Reading a minibinder's interface with a Fur family regulator

Our starting design is a helical minibinder of 90 residues. It lays its first two helices against a Fur family transcriptional regulator from Shouchella, with a little support from a loop and a third helix.

The target sequence is: MDFNQCIRFLESEGVRCTTQRKAILQYILKNRNHPTAMEIYKDLVNRRLSNSLANVYANLDLLEKVELIRAIRYQKVPAKYEMATEAPHCHIVCDKCGGIKDLHYLSHSETLRKAVLNDTGFRLVDLSYELRGICQGCHEAHTL

The starting binder is: MLSEEELDELWDYLADKYDELLSKVNRIHDDIYRRYRETGDKEQYFKLHQITDDEYYPELDETYEKLMAVDRELERFGRYRGLDRWRRRR

Every structure here is computed, and every effect reflects how a prediction rates the interface, with nothing measured.

The binder's first helix follows the target from R48 to N55, using Y18, L22, N26, H29, D30 and Y33. On the second helix, Y45, F46 and H49 meet the target helix bearing A58, D61, L62 and K65. Further along, binder D53 and D54 pair with target R21 and R16, while binder Y57, D61 and Y64 gather around target T18, T19 and Q20. Each substitution is made in the binder and judged against the reference, meaning the best design so far.

We begin with Y to D at position 57, which comes out far behind in the prediction. The tyrosine rests against target T18 and Q20 and hydrogen bonds to Q20. With aspartate, the binder has no reliable placement at all. A short, charged side chain probably cannot replace the ring's surface or the hydroxyl's reach.

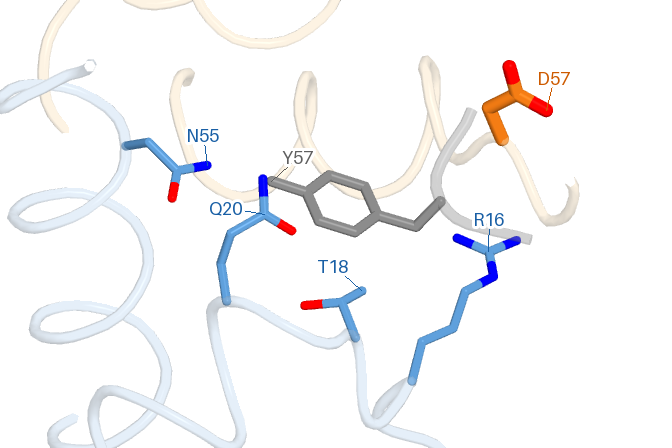
Y to D at binder position 57, near target R16, T18, Q20 and N55, with the old side chain gray, the new one orange and target residues blue. Throughout, dashed lines are the polar contacts of just the one model drawn; the text follows the consensus of the predictions, so the two can differ.

Changing R to Q at position 87 also leaves the design far behind. This arginine on the third helix only grazes target N46 and R48, yet without it the model cannot settle on a complex. Such light contact does not explain so large an effect.

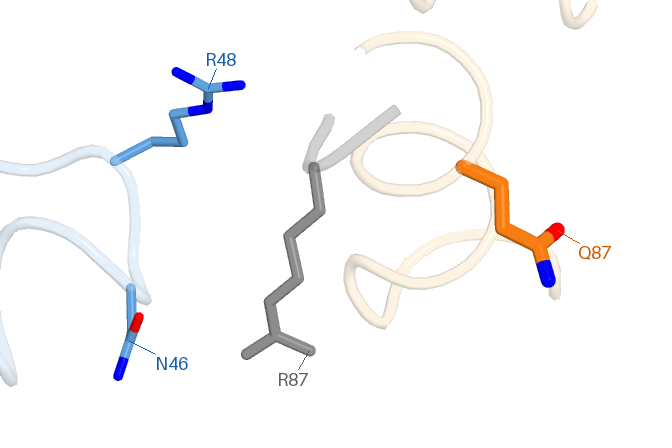
R to Q at position 87, overlaid on the earlier design's pose beside target N46 and R48.

With N to Q at position 26, the prediction again puts the design far behind. The asparagine hydrogen bonds to target N51 and lies against N51 and S52. Glutamine offers the same amide on a longer arm, which may fit this loop less easily, but there is no dependable pose in which to check.

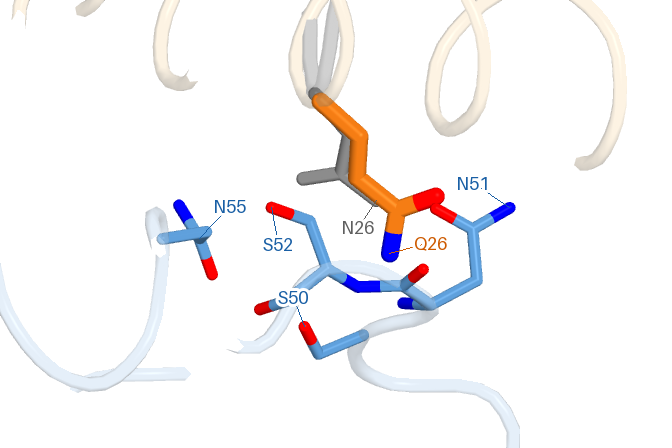
N to Q at position 26, overlaid on the earlier design's pose beside target S50, N51, S52 and N55.

The design with Y to N at position 18 comes out behind. Asparagine keeps the hydrogen bond to the backbone of target R48 but loses the ring's packing against that residue. Binder W86 also lets go of R48, and Y33 leaves target A54. Binder S23 and L83 pick up contacts, apparently too little to compensate.

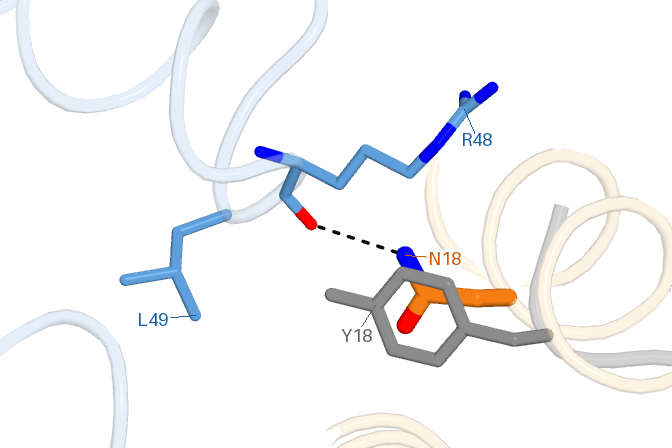
Y to N at position 18, with target R48 and L49.

Next is Y to H at position 33, and it falls far behind. The tyrosine covers target A54, whereas the histidine design has no trustworthy pose. A small nonpolar patch like alanine may be better served by the larger, less polar ring.

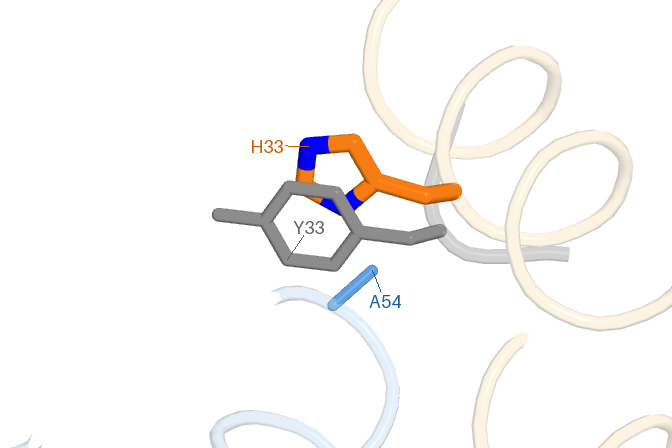
Y to H at position 33, with target A54.

H to L at position 49 comes out ahead in the prediction. Histidine sits against target A58, and leucine reaches both A58 and L62, a plausible gain from matching nonpolar surfaces. Elsewhere, binder N26 settles against target N55 and Y45 slips off A58. This design becomes the reference, so the leucine carries forward.

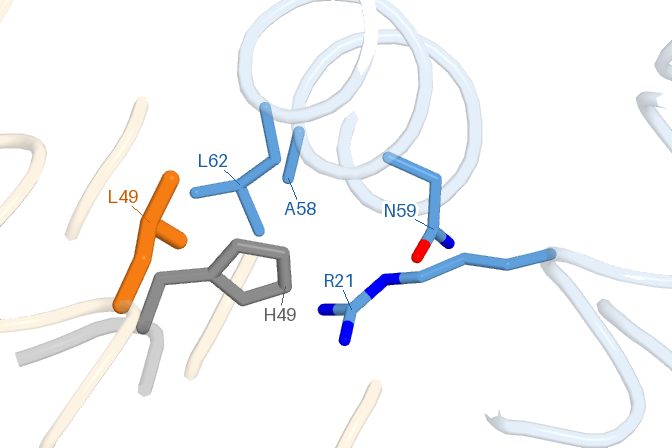
H to L at position 49, with target R21, A58, N59 and L62.

R to S at position 90 comes out about level. The arginine at the binder's tail touches target R48, bringing like charges together, and serine trades that for a hydrogen bond. It sounds favorable, but a chain end may be too mobile for it to matter. We keep the arginine.

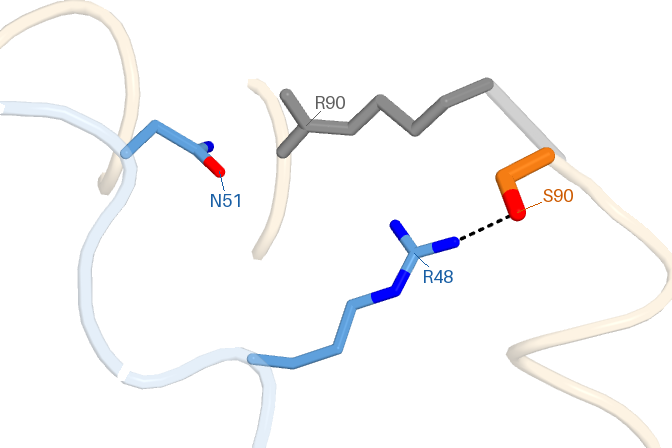
R to S at position 90, with target R48 and N51.

Combining Y to H at position 18 with Y to T at position 64 puts the design far behind. Histidine keeps the bond to the backbone of target R48 and lies against that residue, though binder W86 loses its own bond there. At 64, tyrosine spans target T19 and L49, while threonine reaches only T19. That lost coverage may hurt, but we cannot separate the two substitutions.

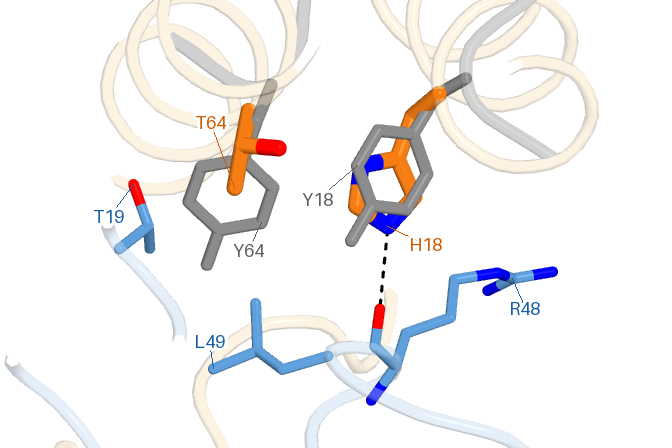
Y to H at position 18 and Y to T at position 64, with target T19, R48 and L49.

L to F at position 22 lands far behind in the prediction. Both side chains contact target L49 and S50, so the differences lie nearby. The reference's salt bridge from binder D19 to target R48 disappears, as does the packing of N26 on target N55, while binder D61 and Y64 gain contacts. Perhaps the bulkier ring nudges the first helix out of place.

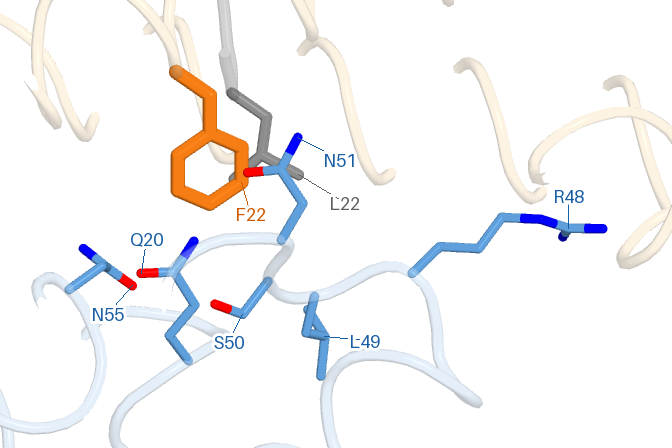
L to F at position 22, with target Q20, R48, L49, S50, N51 and N55.

Now take N to Q at position 26 together with R to Q at position 87, which comes out behind. Glutamine 26 keeps the packing, but bonds to the backbone of target N51 and S52 where asparagine bonds to N51 and N55. Glutamine 87 makes no lasting contact. Each substitution alone left the starting design without a credible pose, yet the pair has one on this reference, so such effects seem to depend on the surrounding sequence.

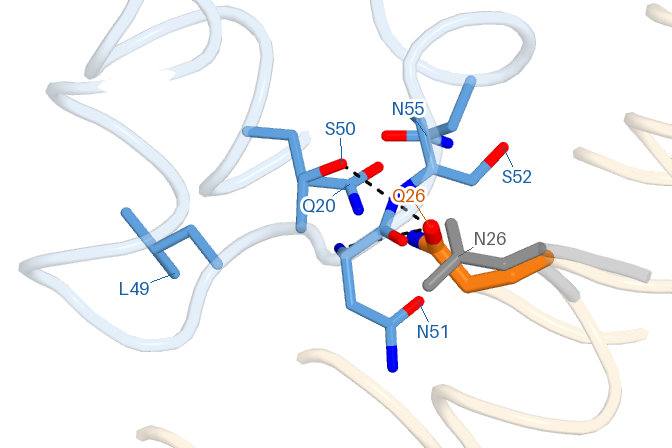
N to Q at position 26, with target Q20, L49, S50, N51, S52 and N55.

The prediction places Y to L at position 18, paired with D to E at position 19, far behind. Leucine cannot make the tyrosine's hydrogen bond and only brushes target R48. Glutamate keeps the negative charge but loses the salt bridge to that arginine. Binder W86 also loses its bond to R48, and Y33 comes away from target A54 and Y57. A weakened hold on R48 is a likely cause, though neither substitution is isolated.

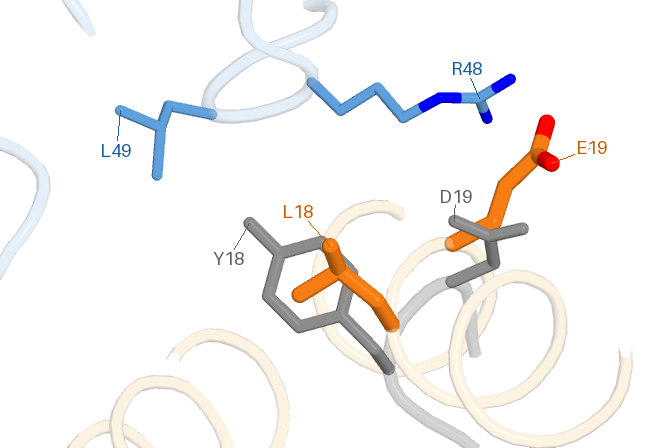
Y to L at position 18 and D to E at position 19, with target R48 and L49.

S to T at position 23 with V to I at position 25 comes out behind. Before and after, these positions only skim target N51 and N55, respectively. The added bulk buys no new contact, and the contacts leave the setback unexplained.

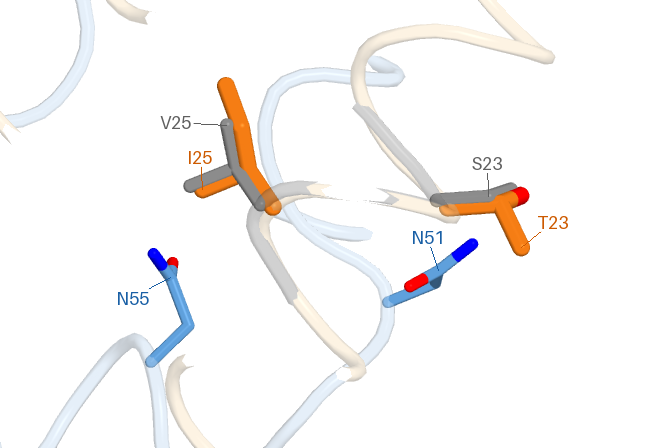
S to T at position 23 and V to I at position 25, with target N51 and N55.

When we change D to W at position 53, the design drops far behind. The aspartate forms a salt bridge with target R21, and with tryptophan no convincing complex emerges. Removing the arginine's partner and inserting a large ring could both contribute.

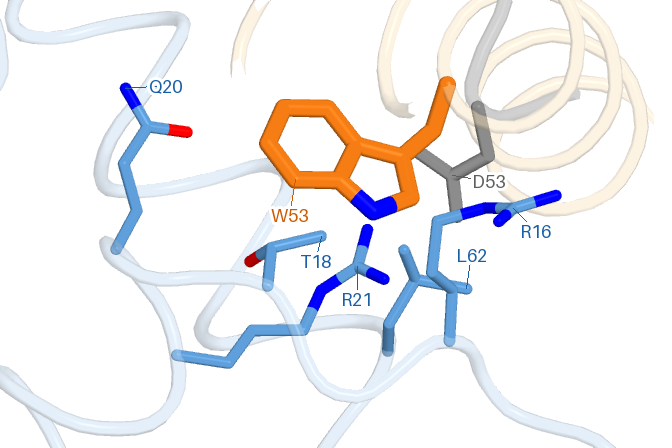
D to W at position 53, overlaid on the earlier design's pose beside target R16, T18, Q20, R21 and L62.

F to A at position 46 plus P to F at position 58 is also far behind, with no reliable pose. In the reference, F46 covers target D61, L62 and K65, and P58 rests on target R16. Alanine would strip away a broad contact, while phenylalanine would add bulk beside the arginine. Either could be responsible.

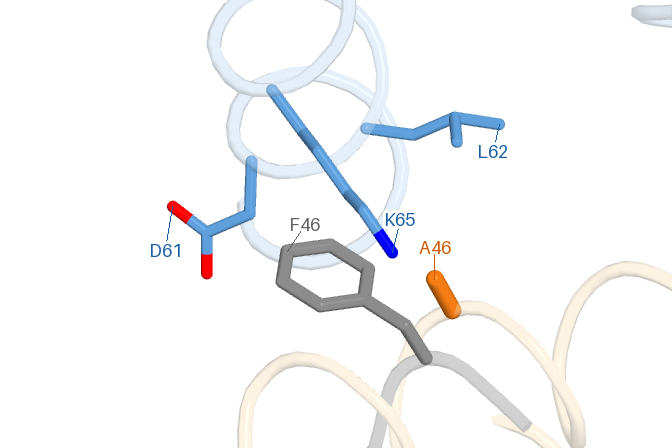
F to A at position 46, with target D61, L62 and K65.

N to G at position 26, joined by L to F at position 83, comes out ahead in the prediction. Glycine gives up the hydrogen bonds to target N51 and N55 and only grazes the loop. Around it, binder L22 now touches N51, S23 hydrogen bonds to N51, and H29 reaches target A54, perhaps because the helix can sit closer. At 83, leucine has no lasting contact, whereas phenylalanine lies against target R48, although binder W86 loses its backbone bond there. The credit belongs to the pair, and both carry into the new reference.

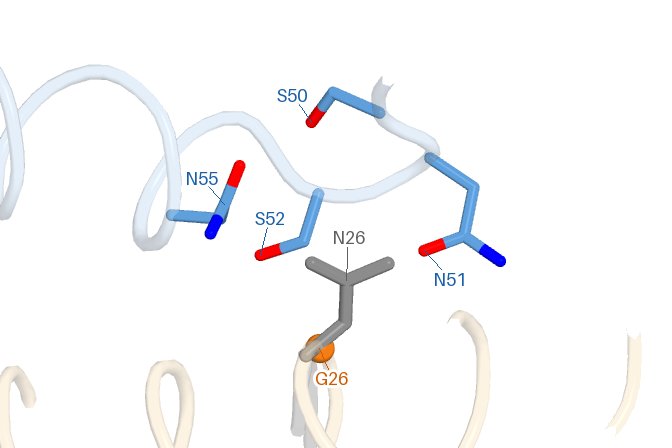
N to G at position 26, with target S50, N51, S52 and N55.

L to N at position 49 with D to E at position 53 comes out roughly even. Asparagine keeps little of the leucine's contact with target A58, and binder H29 loses A58 too. Glutamate preserves the salt bridge to target R21 and adds packing against R16 and T18. A loss and a gain may be cancelling, and the reference stays as it is.

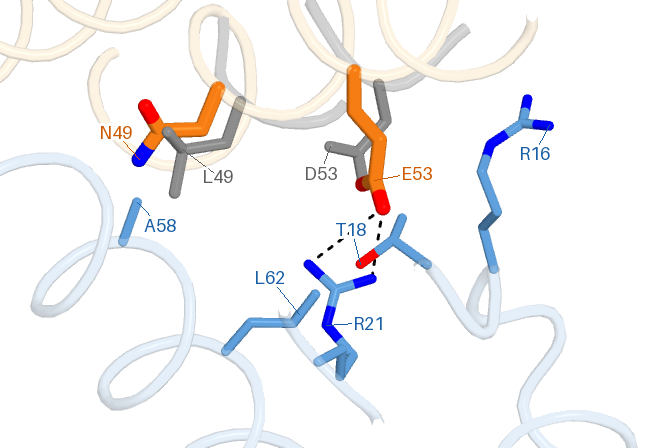
L to N at position 49 and D to E at position 53, with target R16, T18, R21, A58 and L62.

The best design overall therefore carries H to L at position 49, N to G at position 26 and L to F at position 83. It comes out far ahead of the start in the prediction, with a confidently modelled interface.

Its sequence is: MLSEEELDELWDYLADKYDELLSKVGRIHDDIYRRYRETGDKEQYFKLLQITDDEYYPELDETYEKLMAVDRELERFGRYRGFDRWRRRR

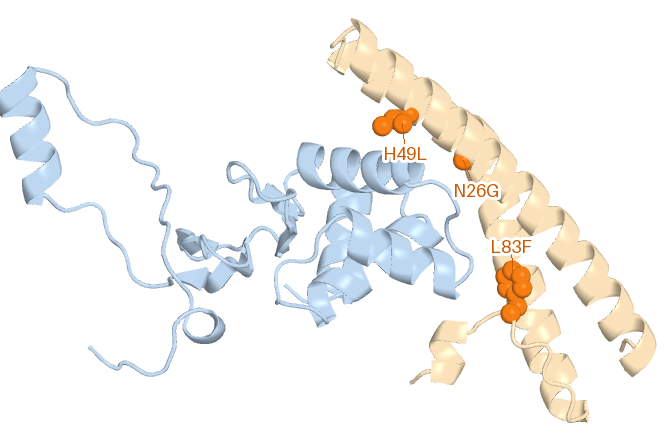
The whole final complex, with the target pale blue, the binder pale orange and side chains that differ from the start as orange spheres.

So what does this target want? The predictions favor keeping the binder's tyrosines: Y57 against target T18 and Q20, Y33 over A54, and Y18 at R48. Binder F46 and Y64 also supply broad contacts, though each was changed only in a pair. Along target A58 and L62, leucine at 49 is preferred to histidine, with asparagine tolerated alongside glutamate at 53.

The target's arginines are best met with acids in these models: aspartate or glutamate at 53 for R21, D19 for R48, and the untested D54 for R16. Glycine at 26, facing the target's N51 loop, is favored together with phenylalanine at 83, against R48.

The predictions discourage extra bulk at binder positions 22 and 26 or at 23 and 25 together, a large ring at 53, and smaller replacements for the interface tyrosines. They also favor leaving R87 alone, however slight its contact appears.